Single replacements in a minibinder against a bacterial nuclear transport factor 2 family protein

The target is a bacterial protein of the nuclear transport factor 2 family.

Target sequence: MAWYKSTPATTKGRGPMKLKHLLALAVLTTCAWAQNTASARAEDEAAIRKAALDYVEGWYEGNGDRMQAAVHPSLAKRIARTDAATGKTQLQELSAEQLVKYTRDGGGKKTPPAEQVKDVKILDIFQNAATVRAEMAGWVDYMHLAKVDGQWRIVNVLWATKPKK

Starting binder sequence: MEDELTDEERAQLERLLRRHKKRIERRARERAAQGPLTPADVKDFQNSEEFFEAMAAANKAFPNRDFSDAFFQFADRVTEIFEEVAAEQ

Structure prediction before any mutation:
Amino acid sequence: MAWYKSTPATTKGRGPMKLKHLLALAVLTTCAWAQNTASARAEDEAAIRKAALDYVEGWYEGNGDRMQAAVHPSLAKRIARTDAATGKTQLQELSAEQLVKYTRDGGGKKTPPAEQVKDVKILDIFQNAATVRAEMAGWVDYMHLAKVDGQWRIVNVLWATKPKK
Amino acid sequence: MEDELTDEERAQLERLLRRHKKRIERRARERAAQGPLTPADVKDFQNSEEFFEAMAAANKAFPNRDFSDAFFQFADRVTEIFEEVAAEQ
Repeated sequence: MAWYKSTPATTKGRGPMKLKHLLALAVLTTCAWAQNTASARAEDEAAIRKAALDYVEGWYEGNGDRMQAAVHPSLAKRIARTDAATGKTQLQELSAEQLVKYTRDGGGKKTPPAEQVKDVKILDIFQNAATVRAEMAGWVDYMHLAKVDGQWRIVNVLWATKPKK
Repeated sequence: MEDELTDEERAQLERLLRRHKKRIERRARERAAQGPLTPADVKDFQNSEEFFEAMAAANKAFPNRDFSDAFFQFADRVTEIFEEVAAEQ
């Protein structure tokens, strides 16, 4: 007489992961990536701002060591100048070495503290490159920064003087 | 144009040129002994001790707002002295 049903034994195995557990894991993973991205961006912004301010404040202070820390040794600082008599335009260049020396010699210390302008704006950050606009008392510096060996440094400056009043 | 200097700035520029001219001319003659100038030689001069000393003096002599006008006009005049003297040799 075959009256015994094959009743399954109590299952001890793990069931499939429930949809709410999969959604919870996906949310946690997404939040961790967002936090890591925001932290890395904030660190880059702080380092870029510090480099730009070391350049700006180093100039006004006559602190050549601070200027040297802000700029890459291969810095190219350029201004386009037009000769009024001939109408010809030339690019005039300053190297990192020249800028550090002129800073150390106190060129920026001639600007009285009340007249100093130190307006730093990060225009864009893309991977290991950044663009900054630094307004100073007598001119504007458009800076390119690069992250080189883990440090943000100024590698190019294109600048222009403000009109005389 | 931003190139226009006051009479005082112009007089100071000429004083600086007179002060530094002989050192720049000596360097130009020393370079000219090695052959014709290339564009790289002008850049090498602009990184020289003689150029730095001249430009440091100009940086001290002019107000920082004139750094772009009088300073860079002086840089041009110093470079022209180097080029002209080196070309004459």

Every structure and binding outcome described here is computed, and none comes from measurement.

Design 1. E4D shortens an acidic side chain in the binder's N-terminal loop, where E4 has no persistent contact with the target. The design ranks about level with the starting sequence, which remains the incumbent, meaning the best design so far and the one on which the next replacement is made. The variant cannot be placed reliably on the target, so its contacts are unknown.

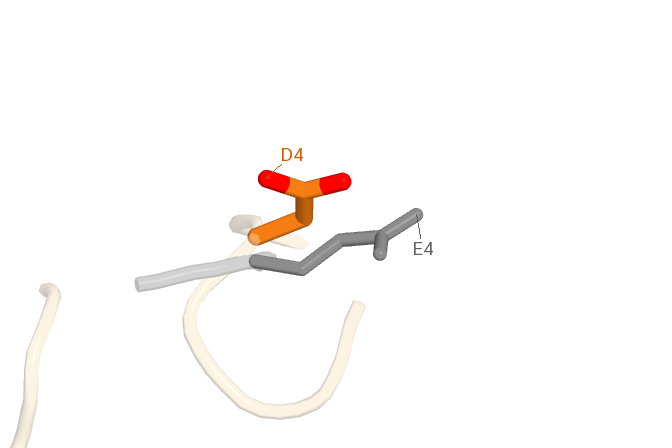
The E4D site, with no target residue near enough to draw; close-ups show the old side chain in gray, the new one in orange and any target residues in blue. Dashes in these pictures mark polar contacts in a single prediction; the description keeps to bonds found in a majority of the models.

Design 2. F72H alters a helix 4 residue that packs against target I79, R81, Q92 and W159 and forms a backbone hydrogen bond with Q92. Predicted binding is weaker, and F72 stays. No dependable binding arrangement emerges. A smaller, more polar imidazole may be a poor substitute for a phenyl ring against the nonpolar surfaces of target I79 and W159.

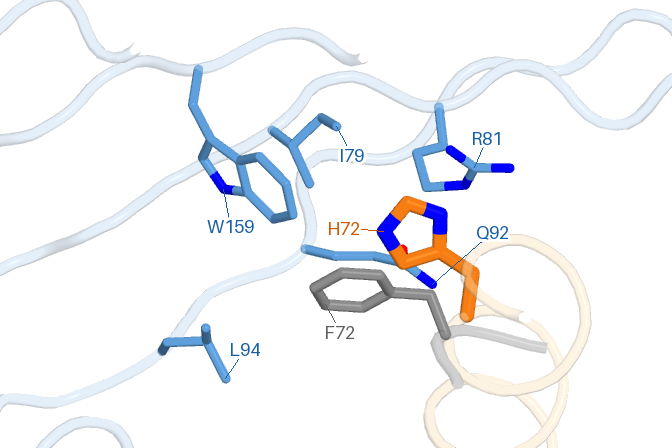
F72H, superposed on the earlier design's pose, with target I79, R81, Q92, L94 and W159.

Design 3. F51L replaces a helix 3 ring that only grazes target Q98 and Y102. The ranking is essentially unchanged, and the incumbent stands. L51 makes no lasting contact, and the binder shifts: its K43, A56 and N59 gain interactions with target E93, D105 and K110, respectively, while its F67, D69 and F72 lose interactions with target W159, R81 and Q92. These changes may roughly cancel.

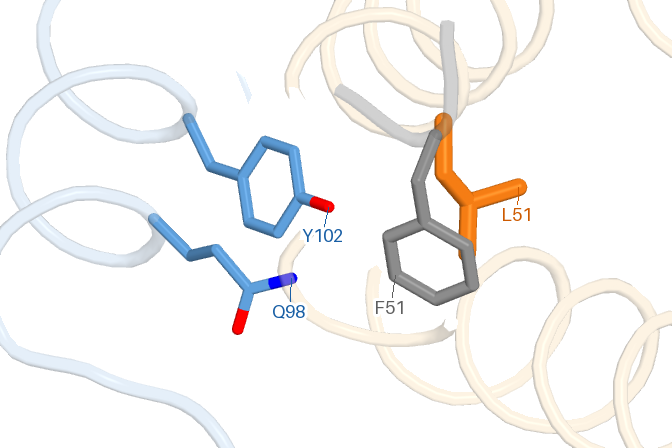
F51L beside target Q98 and Y102.

Design 4. A56S adds a hydroxyl in helix 3, where A56 lightly brushes target K101, Y102 and D105. The design scores far above the incumbent and takes its place. S56 hydrogen-bonds to target D105, and the binder repositions. Binder F52 leaves target E97 and Q98 for Y102 and D105, while binder E2 trades its salt bridge with target R81 for packing against K164. Giving the D105 carboxylate a compact hydrogen-bond donor probably underlies the gain, perhaps helped by the new seating of F52.

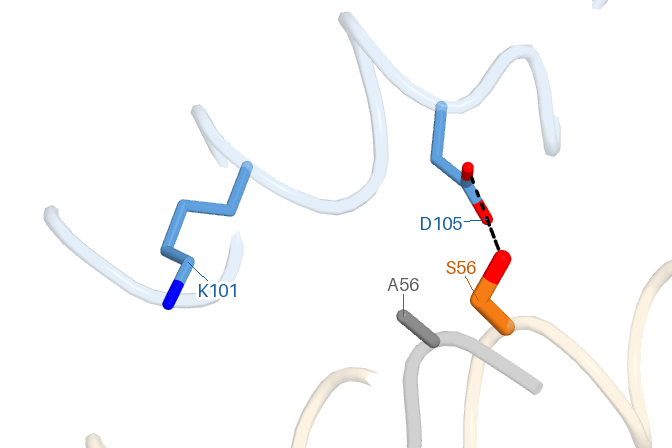
A56S with target K101 and D105.

Design 5. F67T puts a small, branched, polar residue in helix 4, in place of a ring resting against target W59 and Y102. The modelled interaction gets much weaker, and the replacement is dropped. The variant's position on the target is uncertain. Threonine presumably cannot cover this aromatic patch as phenylalanine does, and it is also less favorable in a helix.

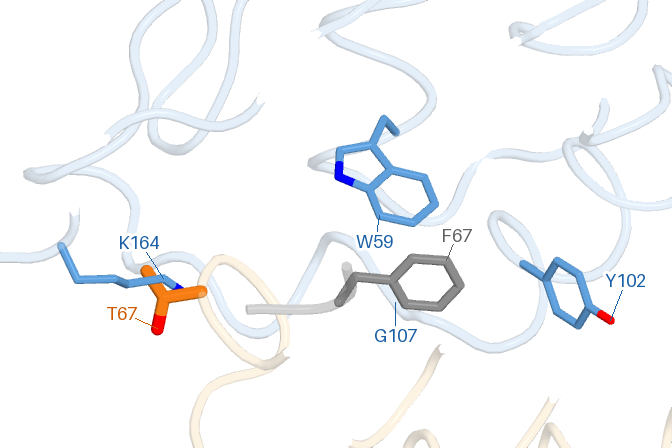
F67T, overlaid on the earlier design's pose, with target W59, Y102, G107 and K164.

Design 6. S56N exchanges the binder hydroxyl that bonds to target D105 for an amide. This design ranks far worse, so S56 is retained. There is no trustworthy pose from which to read contacts. Since asparagine can also donate hydrogen bonds, the advantage of serine over both it and alanine suggests that the site needs a donor of a particular size and geometry.

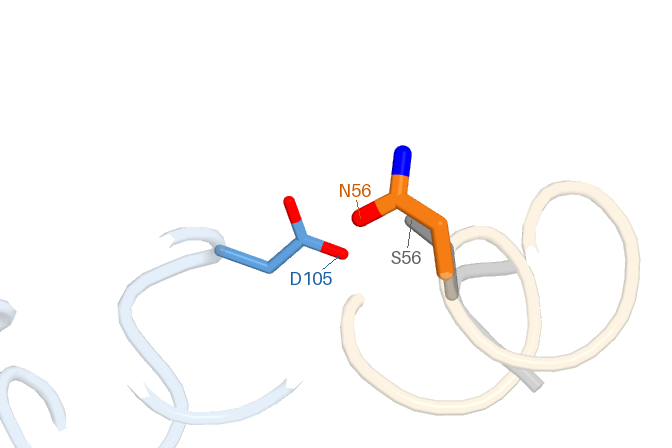
S56N next to target D105.

Design 7. D66R reverses the charge of a binder loop residue in marginal contact with target G138 and K164. The replacement is expected to reduce affinity sharply and is not kept. The complex is not modelled with confidence. Repulsion from target K164 is one possible cause; another is loss of an aspartate that could stabilize the start of binder helix 4.

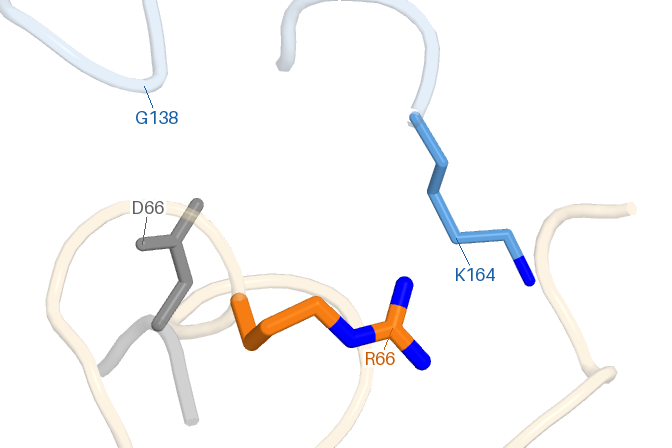
D66R near target G138 and K164.

Design 8. F52V shrinks the helix 3 side chain that lies against target K101, Y102 and D105. It scores below the incumbent and is set aside. V52 contacts target Q98 and K101 in a shifted pose. Binder N59 exchanges a hydrogen bond to target K110 for one to the Y102 backbone, and binder K60 gains contacts with target D105 and K110, but binder E2 and R65 lose theirs with K164 and K110. The rearrangement apparently fails to compensate for the broad packing surface of the ring.

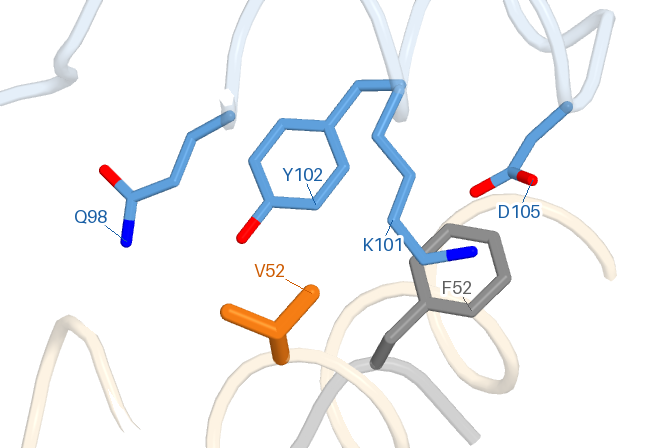
F52V among target Q98, K101, Y102 and D105.

Design 9. F71L substitutes an aliphatic side chain for a helix 4 ring that touches target Y102. Predicted binding is about the same, and F71 remains. L71 has no consistent partner, and binder E2 loses its packing against target K164. This ring seems to contribute less than binder F52 or F67, although leucine is also a milder replacement than those made there.

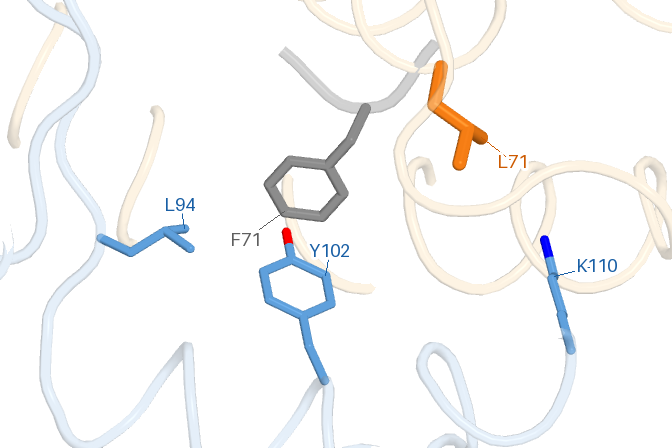
F71L with target L94, Y102 and K110.

Design 10. N47S shortens a helix 2 residue that packs against target E97. The design ranks worse and is not carried forward. S47 keeps no steady hold on the target; binder F52 also loses contact with target D105, and binder R65 loses its backbone hydrogen bond with target K110. Serine may be too short to span the gap here.

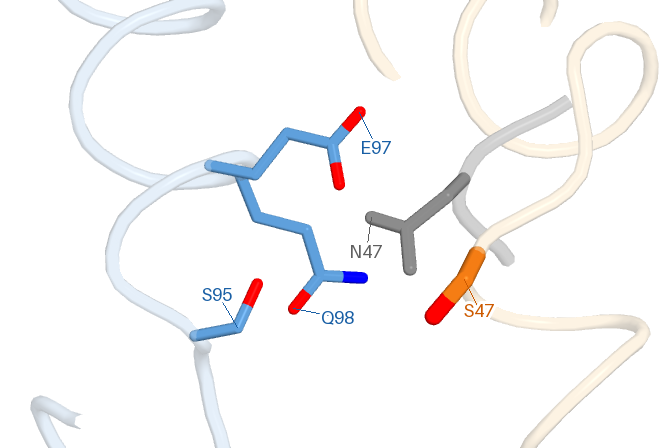
N47S facing target S95, E97 and Q98.

Design 11. N47K replaces the same asparagine, which rests on target E97, with a long, positively charged residue. Predicted binding is much stronger, and this becomes the incumbent, carrying N47K/A56S. K47 packs against target Q98. Binder Q46 and F71 gain a hydrogen bond and packing, respectively, with target Q92, while binder D76 loses its bond to Q92 and binder E2 leaves target K164. Taken with the serine result, this suggests that reach matters. Attraction to nearby target E97 could help, although no salt bridge to it appears.

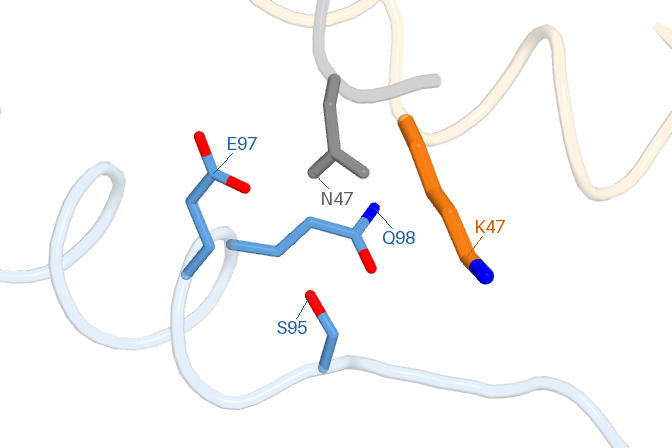
N47K facing target S95, E97 and Q98.

Design 12. P39E introduces an acid in helix 2, at a proline with no sustained target contact. It scores far below the incumbent, and P39 is kept. No reliable pose is obtained, and the contacts do not explain the loss. Proline may help set the local shape of the binder, or the added charge may be unfavorable.

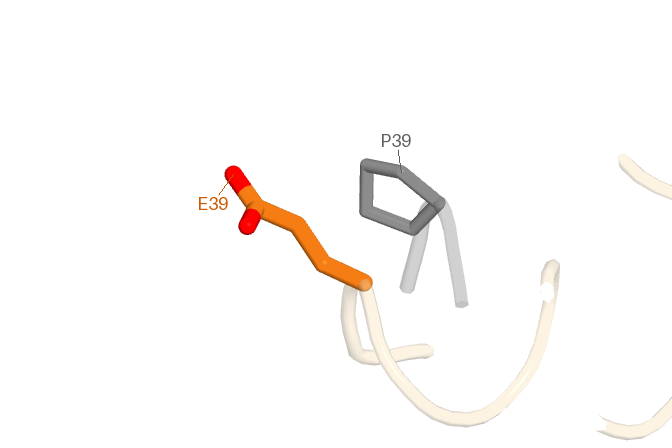
The P39E site, with no target residue close enough to show.

Design 13. F62L changes a residue in the loop between binder helices 3 and 4 that forms a backbone hydrogen bond with target K110. The modelled interaction gets stronger, making N47K/A56S/F62L the incumbent. L62 preserves that bond, and binder F67 gains packing against target G107. The benefit is probably indirect, with leucine perhaps letting the loop and the adjoining helix settle more closely on the target.

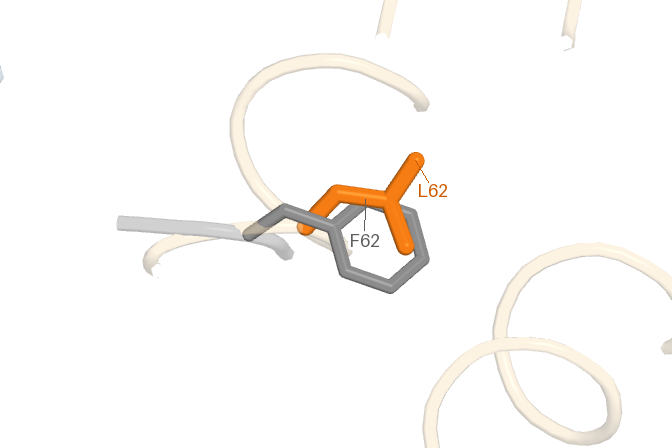
The F62L site, with no target residue within drawing distance.

Design 14. A75I enlarges a helix 4 residue that just reaches target Q92. The design ranks alongside the incumbent and is not adopted. I75 packs against Q92, but the salt bridge between binder K43 and target E93 disappears. The added packing may be offset by that loss, or may be worth little against a polar glutamine.

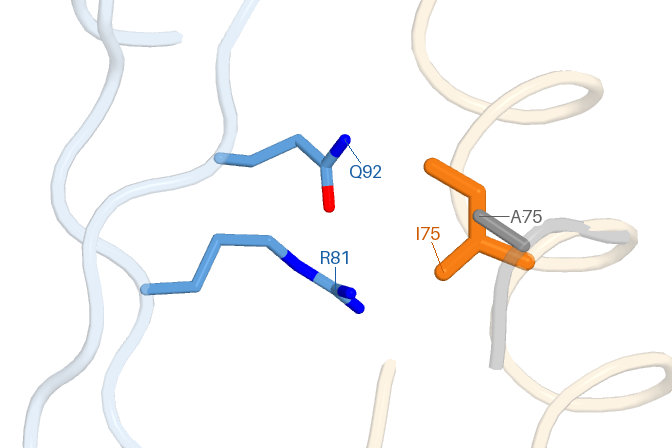
A75I beside target R81 and Q92.

Design 15. S68P places proline near the start of helix 4, where S68 lies against target W139 and W159. No appreciable change in affinity is expected, and S68 stays. P68 contacts both tryptophans; binder N59 gains packing with target K110, while binder K60 loses its salt bridge to target D105. Proline is often tolerated in the first turn of a helix, and either compact residue appears to fit this surface.

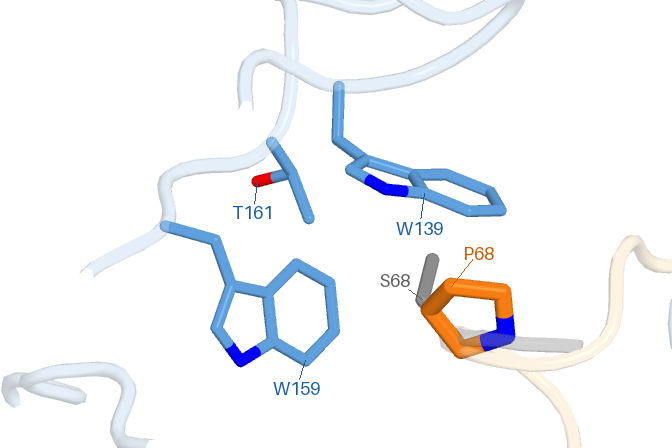
S68P with target W139, W159 and T161.

Design 16. E49Q neutralizes a helix 3 glutamate that forms a salt bridge with target K101. The modelled interaction holds about steady, leaving the incumbent in place. Q49 hydrogen-bonds to the same lysine, which suggests that a neutral polar partner serves about as well as a charged one.

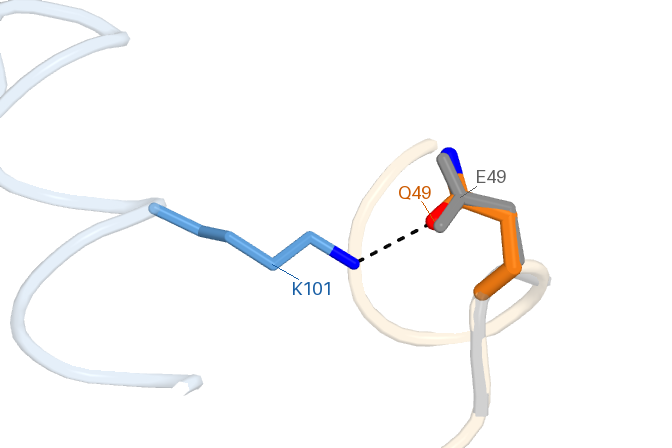
E49Q next to target K101.

Design 17. F72N puts a small amide in place of the helix 4 ring, which now contacts target I79, R81 and W159. The design ranks far worse, and F72 is retained. N72 packs against and hydrogen-bonds to R81 but reaches neither I79 nor W159. Binder Q46 loses its bond to target Q92, and binder E2 takes over from D3 at target K164. As with histidine, the likely lesson is that a polar group cannot replace the nonpolar packing at this site.

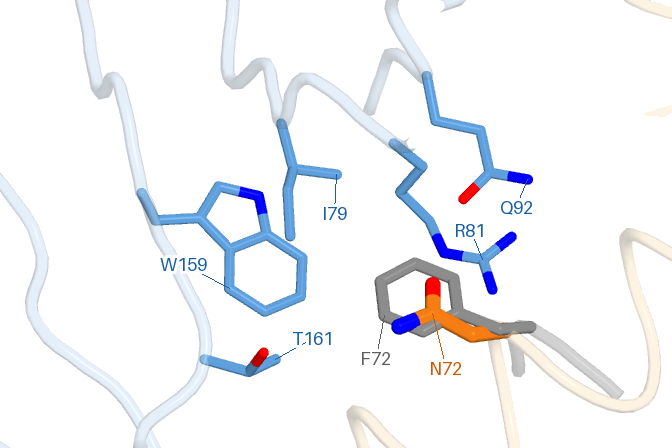
F72N among target I79, R81, Q92, W159 and T161.

Design 18. M1A trims the binder's first residue, which has no regular target contact in the incumbent. Predicted binding is essentially unaltered, and the replacement is not taken up. A1 likewise has no stable partner, consistent with a terminal side chain that contributes little.

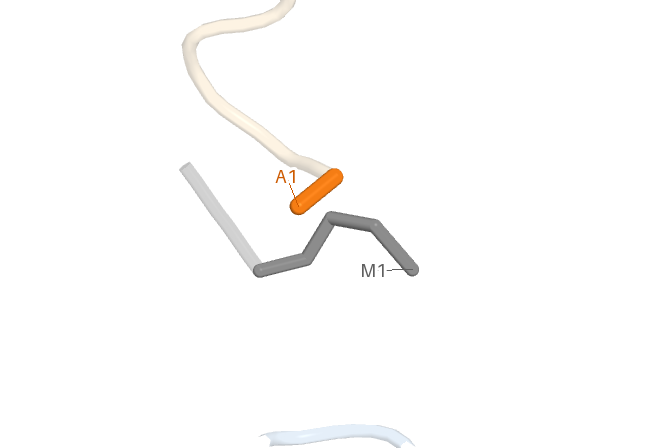
M1A, with the old binder superposed on the new pose and no target residue near enough to draw.

The best design overall is design 13, N47K/A56S/F62L. It ranks far better than the starting binder, and its interface is predicted with confidence.

Final binder sequence: MEDELTDEERAQLERLLRRHKKRIERRARERAAQGPLTPADVKDFQKSEEFFEAMSAANKALPNRDFSDAFFQFADRVTEIFEEVAAEQ

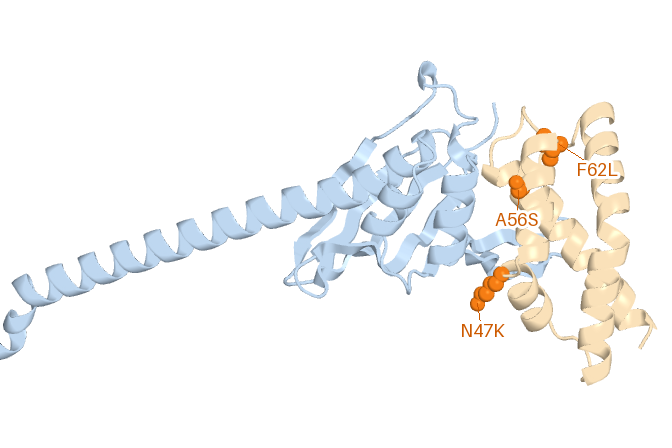
The whole final complex, with the target in pale blue, the binder in pale orange and the side chains that differ from the start as orange spheres.

The predictions favor a binder that presents large nonpolar rings from helices 3 and 4. Binder F52 lies against target K101, Y102 and D105, binder F67 against target W59, Y102 and G107, and binder F72 against target I79, R81 and W159. Every smaller or more polar residue tried at these positions weakens predicted binding, even when new hydrogen bonds form.

Around this core, the predictions favor a small hydrogen-bond donor, serine, at binder position 56 opposite target D105, and a long lysine at position 47 reaching target Q98. Leucine is preferred to phenylalanine at position 62, in a stretch where binder N59, L62 and R65 form backbone hydrogen bonds with target K110. Binder K43, E49, K60, D69 and D76 form salt bridges with target E93, K101, D105, K164 and R81, respectively, although designs lacking the bridge from K43, E49 or K60 rank about the same.

The replacements tried at binder positions 1, 4, 49, 51, 68, 71 and 75 make little difference. Besides loss of the core rings, the changes to avoid are a shorter residue at 47, alanine or the bulkier asparagine at 56, arginine for D66 and glutamate for P39. The last two show that a binder residue with little or no target contact can still matter greatly to predicted binding.